Engineer: The target is a DUF3224 domain-containing protein from Actinomycetota, possibly just one domain of it: MGSGTMTTLEWQETTWDGRPAADVAAPKMTVAADTATVAGEIEGEVADRWLMTYAADGTARFVGLSTVTGTVAGRTGTFVLRHTGRYDAEGLHTDFTVVAGSGTGELAGIGGDGGLAHTGIEGEPTRYTFDPRFT

The starting binder is a nanobody, numbered sequentially along its chain: EVQLVESGGGLVQAGGSLRLSCAASGFTFNINVMYWYRQAPGKEREWVAAIRRGGRAAYADSVKGRFTISRDNSKNTVYLQMNSLKPEDTAVYYCNVHVPRSLMVTDKYWGQGTQVTVSS

In silico complex, binder last:
Amino acid sequence: MGSGTMTTLEWQETTWDGRPAADVAAPKMTVAADTATVAGEIEGEVADRWLMTYAADGTARFVGLSTVTGTVAGRTGTFVLRHTGRYDAEGLHTDFTVVAGSGTGELAGIGGDGGLAHTGIEGEPTRYTFDPRFT
Amino acid sequence: EVQLVESGGGLVQAGGSLRLSCAASGFTFNINVMYWYRQAPGKEREWVAAIRRGGRAAYADSVKGRFTISRDNSKNTVYLQMNSLKPEDTAVYYCNVHVPRSLMVTDKYWGQGTQVTVSS
């Protein structure tokens, strides 16, 4: 079980009917796209796509896919993560798994599970855990 | 409308204590993090402490061990207990909340501030 940090670089979020999400009050349905860097157990970059549902109180539930490009345990390649997550009073949390068969290069055959969390307190880092498995 | 009203400031001798309060309204507590900031004369506003709804708190290094942030969710009130006060703690203290419009976009709201003056 390894760990690390994630730093978001870009974020865009729109309602399903195409309005900027920040202009629409909850409840709402959105799609989001972001890019980020990751460090630690994974060294590299991610590109993410999310489907979000916001309740009237501003809490949210979402699913997503991440494309990871980088190095895990000295092996370089790409792979895909599938997330299920929430945003609530305890902050941001996801659980994720590696999509079977998605690994490329030296990461061919990679599997594993992990999670991503942010406390909700501005200035604190986004942290992840990852337990990679290789075949 | 989001409103934050601070109280409890005043003049105190070095080594003394004060308890600040911040009464909040106009937003939900289920996703809020409440903050205290301060601004000394001629200086930038600086972060002091934060607290999640569930009670996890974080502090600036300059106040750790001396200040305690707490909240009473039934009264929509946040507190800052300030012990072992030093002249360098002299500042206007502001209550602050970040109210999300979406995951990565928040509106920040400030109270009017309350003056804390610590004399030698």

How does it sit?

Analyst: Every structure and binding effect here comes from computational prediction rather than laboratory measurement. The binder's CDR3 lies across strands and a short helix, with its Leu103 against the target's Trp11, Tyr87 and Leu92. CDR1 and CDR2 meet the target's loops: the binder's Ile31 lies near Gly58 and Asp88, its Arg53 on Ala89, and its Val33, Ala50 and Arg52 around Ile121. The target's Glu122 is held by the binder's Tyr35, His98 and Lys108.

Engineer: Is it correct that R56Y/S102A outperforms the starting design?

Analyst: Correct; it is predicted to bind better and becomes the working design. In CDR2, Arg56 forms a salt bridge with the target's Glu124, whereas Tyr56 hydrogen-bonds to it and also lays its ring against Thr119 and Ile121. In CDR3, Ala102 settles against the target's Ala21 and Ala22, which serine only grazes. The binder's Gly54 also gains a backbone hydrogen bond with the target's Ala89. Better packing probably helps, though neither substitution can take sole credit.

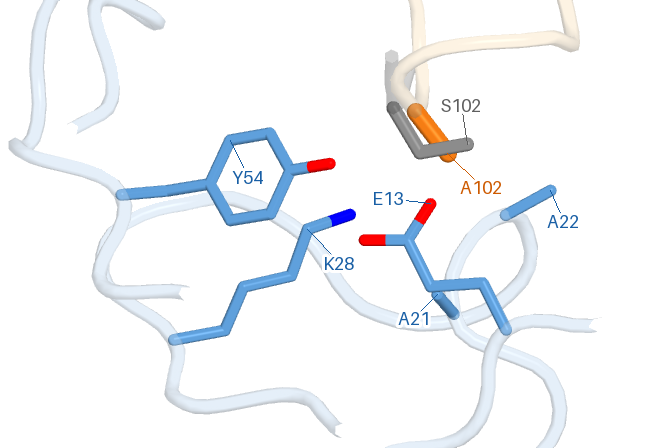
S102A, with the old side chain in gray, the new in orange, and target residues Glu13, Ala21, Ala22, Lys28 and Tyr54 in blue. In every panel, a dashed line is a polar contact in that particular model; some don't hold up in repeat predictions, and the text doesn't count them.

Engineer: In your opinion, does I31T/L103G push affinity up or down?

Analyst: Far down, in the prediction. Ile31 rests on the target's Gly58, Thr59, Tyr87 and Asp88, but threonine hardly reaches the surface. Gly103 keeps the backbone hydrogen bonds to the target's Glu13 and Tyr54, with no side chain left to cover Trp11, Tyr87 and Leu92. Either loss of nonpolar contact could be costly.

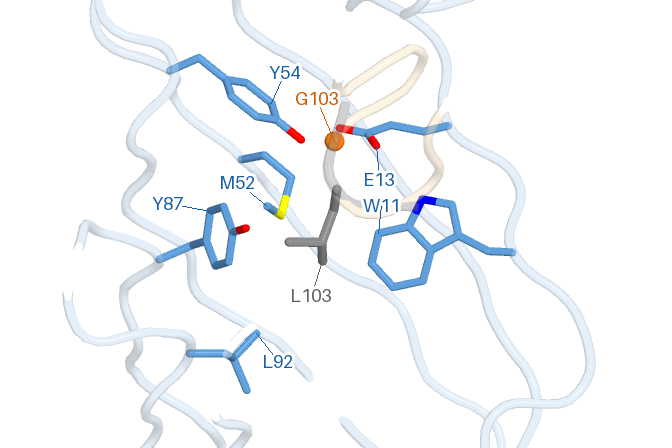
L103G beside the target's Trp11, Tyr87 and Leu92.

Engineer: Does A50D undermine what the working design does well?

Analyst: Yes, it severely undermines predicted binding. Ala50 in CDR2 touches the target's Ile121, and with aspartate no reliable binding arrangement emerges. I infer that a larger, charged group is hard to bury against that hydrocarbon side chain.

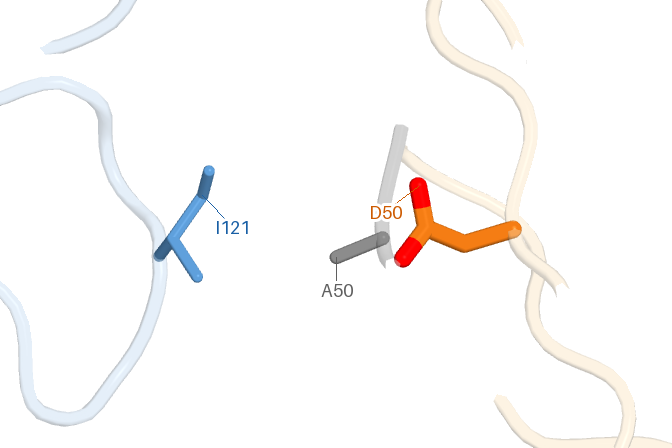
A50D beside the target's Ile121.

Engineer: Indicate whether L103V/K108R raises, lowers or preserves binding.

Analyst: It lowers predicted binding. Arg108 keeps lysine's salt bridge to the target's Glu122. The shorter Val103 still meets the target's Trp11 and Tyr87 but misses Leu92, and backbone hydrogen bonds from binder position 103 to Glu13 and from Gly54 to Ala89 disappear. Valine's limited reach is the likelier cause, though it isn't isolated.

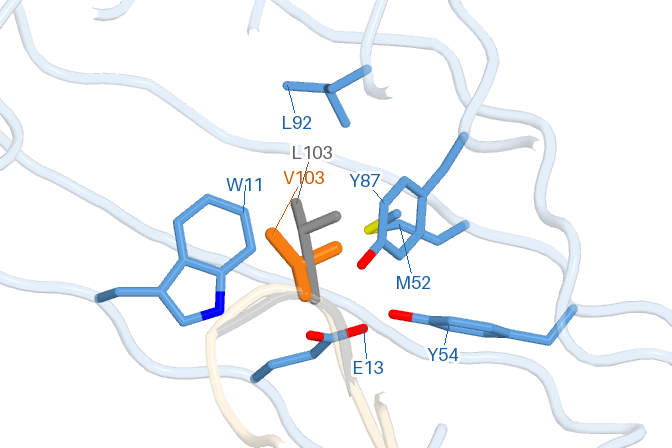
L103V with the target's Trp11, Tyr87 and Leu92.

Engineer: State whether R53H is favourable or unfavourable.

Analyst: Neither; it looks neutral in the prediction, so Arg53 stays. Both side chains lean on the target's Ala89 from CDR2, suggesting this contact doesn't need arginine's length or charge.

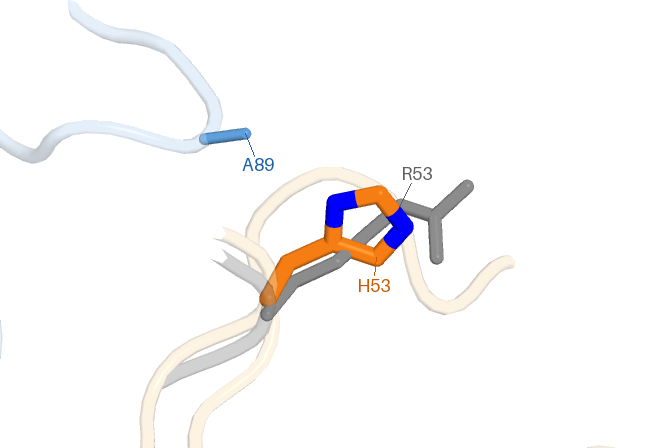
R53H next to the target's Ala89.

Engineer: Is it correct that L103Y outperforms the working design?

Analyst: Incorrect; predicted performance is on par, and leucine stays. Tyrosine covers the same Trp11, Tyr87 and Leu92 on the target, so the patch seems to accept an aromatic ring. The backbone bonds to the target's Glu13 and Ala89 vanish here too, which argues that they alone don't explain the decline with L103V/K108R.

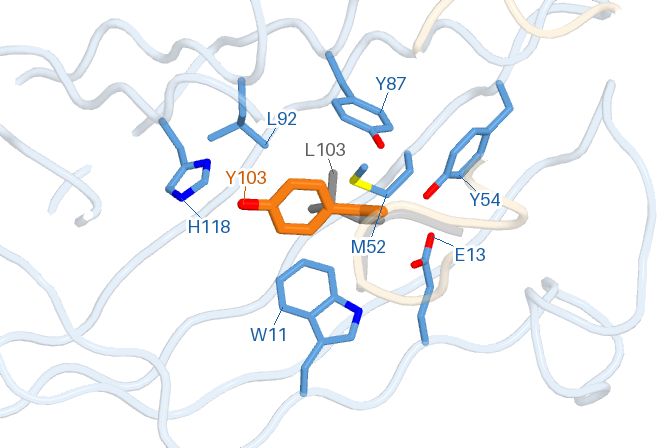
L103Y among the target's Trp11, Tyr87, Leu92 and His118.

Engineer: Which way does G54R/M104E push affinity?

Analyst: Down, as modelled. Arg54 touches the target's Ala89 but lacks glycine's backbone hydrogen bond to it, and the binder's Arg52 loses its own bond to that residue. Glu104 still meets the target's Trp11, though a carboxylate is probably a poorer partner for the ring than methionine. Either could be responsible.

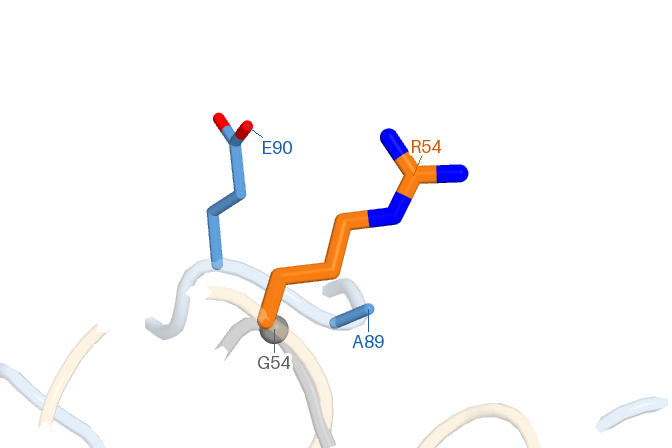
G54R near the target's Ala89 and Glu90.

Engineer: Does Y35F undermine the working design?

Analyst: Yes, predicted binding falls sharply, and no dependable pose is found. Tyr35 hydrogen-bonds to the backbone of the target's Glu122. Phenylalanine lacks only the hydroxyl, so that bond is probably an important anchor.

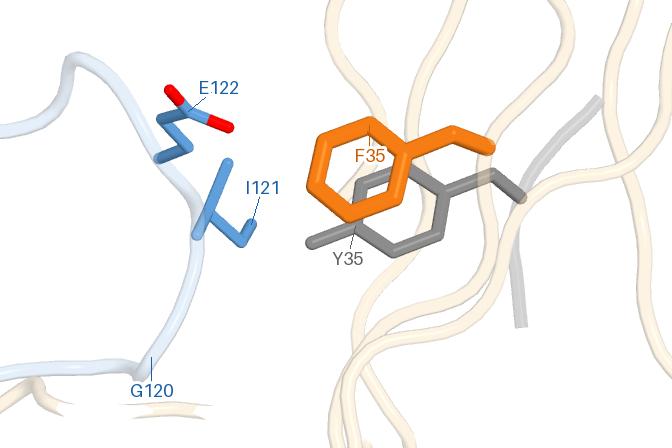
Y35F with the target's Gly120, Ile121 and Glu122.

Engineer: Does V33T/M104R raise, lower or preserve binding?

Analyst: It greatly lowers predicted binding. Val33 sits against the target's Ile121 and Met104 against Trp11, and the substitutions bring a hydroxyl and a charge to those nonpolar contacts. That may be the trouble, but the pose is too uncertain to show new contacts or apportion blame.

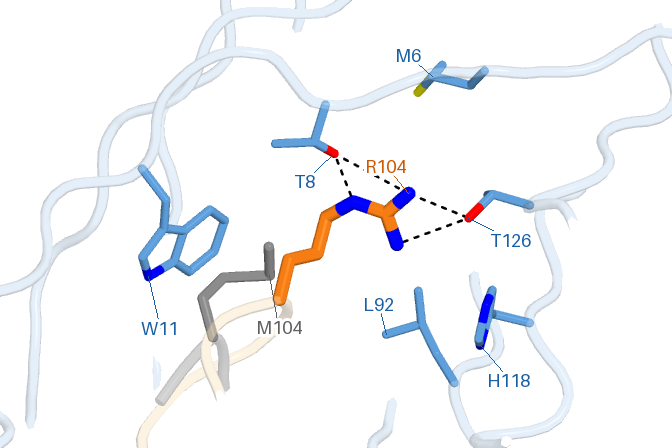
M104R near the target's Thr8, Trp11, Leu92 and His118.

Engineer: Is R52N/L103I favourable or unfavourable?

Analyst: Favourable in the prediction, and both substitutions enter the working design. Arg52 hydrogen-bonds to the target's backbone at Ala89 and Glu90, while the shorter Asn52 bonds at Thr119 instead. Ile103 keeps leucine's packing partners and adds the target's Met52, though the bond to Glu13 goes. The binder's Val33 also reaches the target's Gly120. A closer fit may explain the gain, but the substitutions' shares can't be separated.

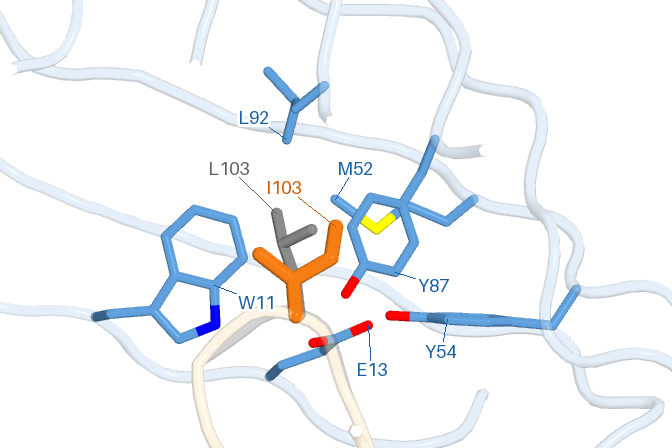
L103I among the target's Trp11, Met52, Tyr87 and Leu92.

Engineer: Is it correct that V33I/I103Q outperforms that design?

Analyst: Incorrect; it is predicted to underperform by a wide margin. Ile33 meets the target's Gly120 and Ile121 just as valine does. Gln103 regains the backbone bond to the target's Glu13 but loses Tyr87 and Leu92. A polar amide probably suits this hydrophobic patch poorly, although extra bulk at binder position 33 may contribute.

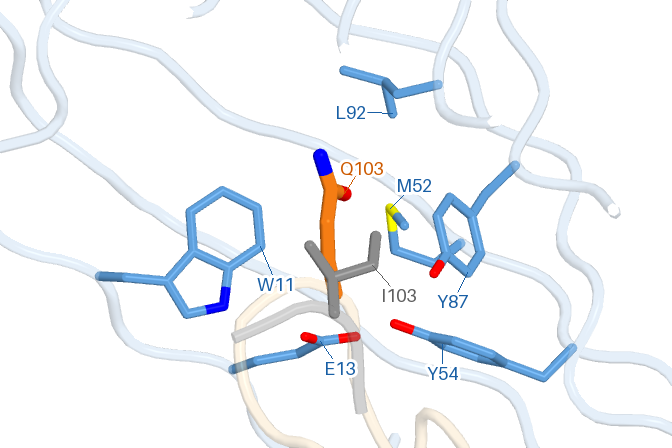
I103Q facing the target's Trp11, Met52, Tyr87 and Leu92.

Engineer: Does A102T push affinity up or down?

Analyst: Up, by the prediction, so Thr102 joins the working design. It retains alanine's contacts with the target's Ala21 and Ala22 and extends to Glu13. Next door, the binder's Ile103 trades the target's Trp11 for Phe62. No new hydrogen bond appears, so the branched side chain probably helps by filling space that alanine and serine leave open.

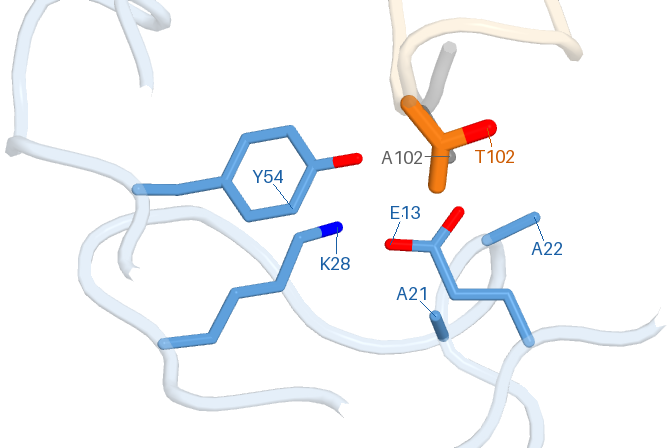
A102T beside the target's Glu13, Ala21 and Ala22.

Engineer: Does G54F undermine that design?

Analyst: Yes, the predicted loss is large. Phe54 rests on the target's Glu90, but glycine's backbone bond to Ala89 is gone, as it is with arginine. Since L103Y loses that bond without apparent cost, bulk or reduced backbone flexibility at this spot in CDR2 may matter more than the bond itself.

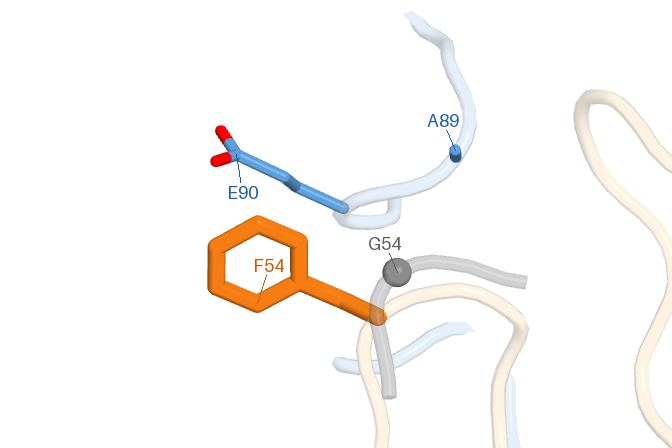
G54F by the target's Ala89 and Glu90.

Engineer: Does V33I/T102A raise, lower or preserve binding?

Analyst: It lowers predicted binding. Ile33 again keeps valine's partners. Ala102 gives up the target's Glu13 and Ala22, retaining only Ala21, and the binder's Ile103 moves from Phe62 back to Trp11. Undoing the threonine gain could account for this, leaving the effect of V33I unresolved.

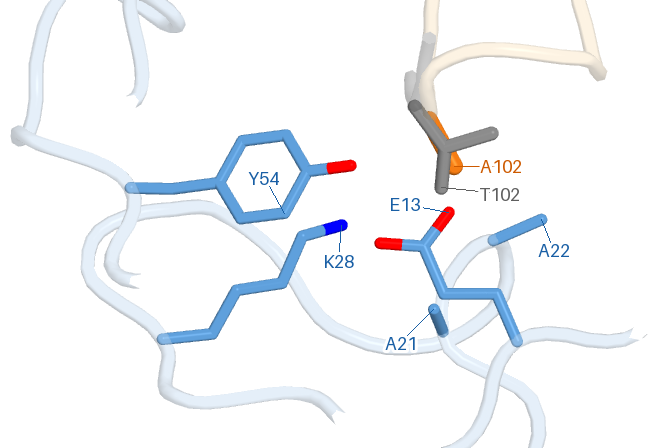
T102A with the target's Glu13, Ala21 and Ala22.

Engineer: Is F29Y/V105L favourable or unfavourable?

Analyst: Unfavourable, as computed. Phe29 in CDR1 has no lasting target contact, whereas Tyr29 touches the target's Ala26 and hydrogen-bonds to its backbone. The binder's Asn32 gains a bond to Tyr87, but its Ile31 leaves Gly58, Thr59 and Tyr87. In CDR3, Leu105 only brushes the target's Ala22, where valine sits firmly. The new bonds apparently don't repay the lost packing.

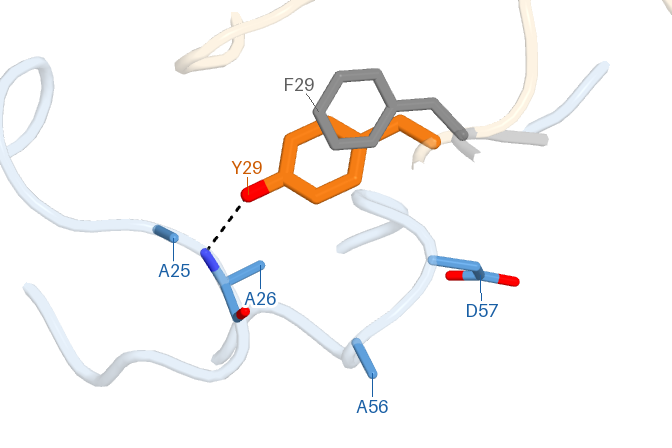
F29Y near the target's Ala25, Ala26, Ala56 and Asp57.

Engineer: Is it correct that N52S/A58T outperforms the working design?

Analyst: Incorrect; it is predicted to underperform. Ser52 lacks asparagine's hydrogen bond to the target's Thr119, perhaps because it is too short. The binder's Thr58 reaches the target's Ile121, which alanine only skims, but packing is lost from the binder's Ile31 to Gly58, Val33 to Gly120 and Tyr56 to Glu124. The missing bond is a plausible cause, though not an isolated one.

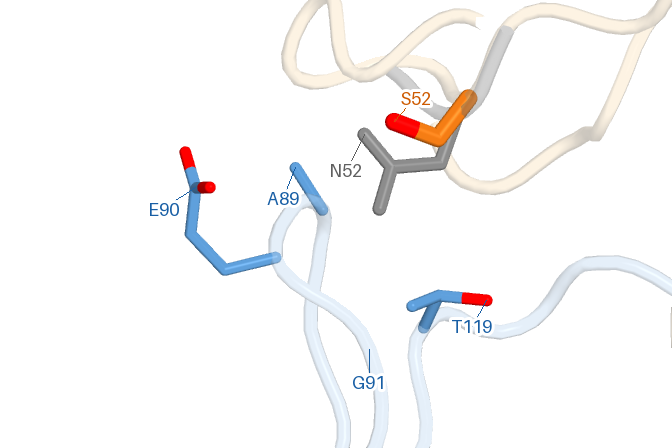
N52S with the target's Ala89, Glu90, Gly91 and Thr119.

Engineer: Which way does Y56H push affinity?

Analyst: Neither direction, the prediction suggests, so tyrosine stays. Histidine keeps the hydrogen bond to the target's Glu124 and the contact with Thr119, while giving up packing against Ile121 and Glu124. A smaller ring that can hydrogen-bond seems sufficient.

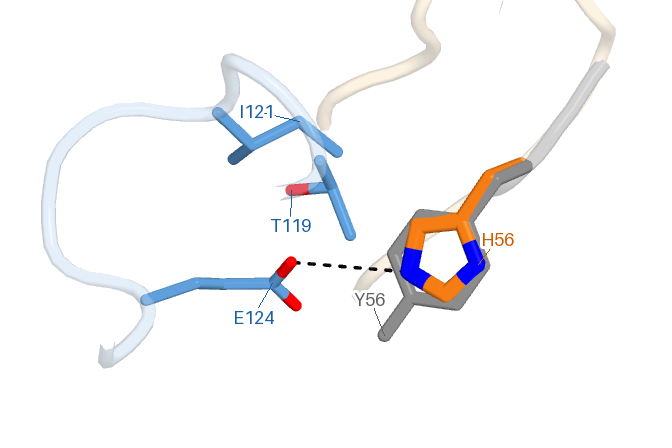
Y56H alongside the target's Thr119, Ile121 and Glu124.

Engineer: Does N32D/A57T undermine the working design?

Analyst: No, it keeps pace in predicted binding, and neither substitution is carried forward. These CDR1 and CDR2 positions make no persistent target contact before or after, which probably explains the tolerance.

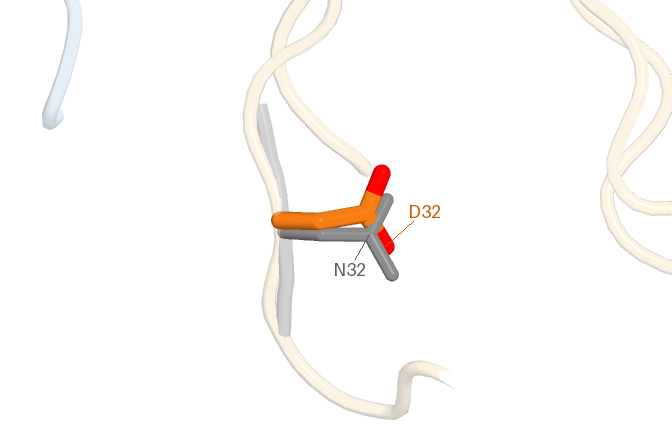
N32D, with no target residue close enough to be drawn.

Engineer: Which design comes out best overall?

Analyst: The one carrying R52N/R56Y/S102T/L103I relative to the start. It is predicted to bind far better, with a confidently modelled interface: EVQLVESGGGLVQAGGSLRLSCAASGFTFNINVMYWYRQAPGKEREWVAAINRGGYAAYADSVKGRFTISRDNSKNTVYLQMNSLKPEDTAVYYCNVHVPRTIMVTDKYWGQGTQVTVSS

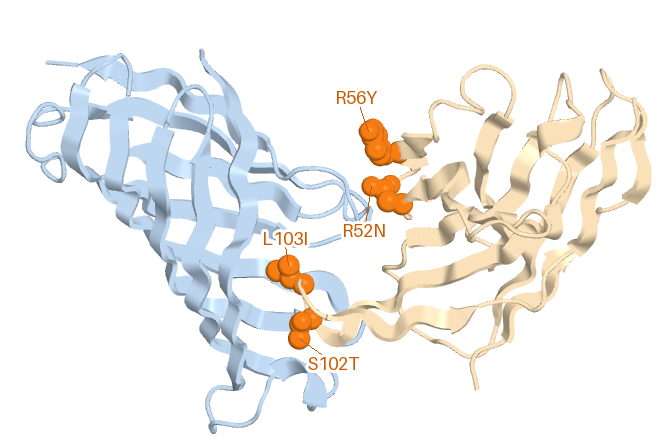
The final complex, with the target pale blue, the binder pale orange, and side chains that differ from the start as orange spheres.

Engineer: What does this target want from a binder?

Analyst: The predictions favour a close fit around the target's Ile121 and Glu122. That means a small, nonpolar Ala50, valine at binder position 33, and the Tyr35 hydroxyl, with His98 and Lys108 also engaging Glu122. In CDR2, they favour Asn52 reaching the target's Thr119 backbone, glycine at 54, and a hydrogen-bonding ring at 56 for Glu124.

In CDR3, they favour threonine at 102 against the target's Glu13, Ala21 and Ala22, and a hydrophobic side chain at 103 big enough to reach Tyr87 and Leu92. The best design has isoleucine there, and tyrosine matches leucine. The binder's Ile31, Met104 and Val105 supply further nonpolar contacts worth keeping, though each is only changed in combination. Its positions 32, 53 and 57 tolerate the substitutions tried.

The clearest things to avoid, as predicted, are an aspartate beside the target's Ile121, removal of the binder's Tyr35 hydroxyl, and bulk at its position 54. Paired substitutions also warn against a short or strongly polar residue at 103, and against gaining hydrogen bonds at the expense of nonpolar packing.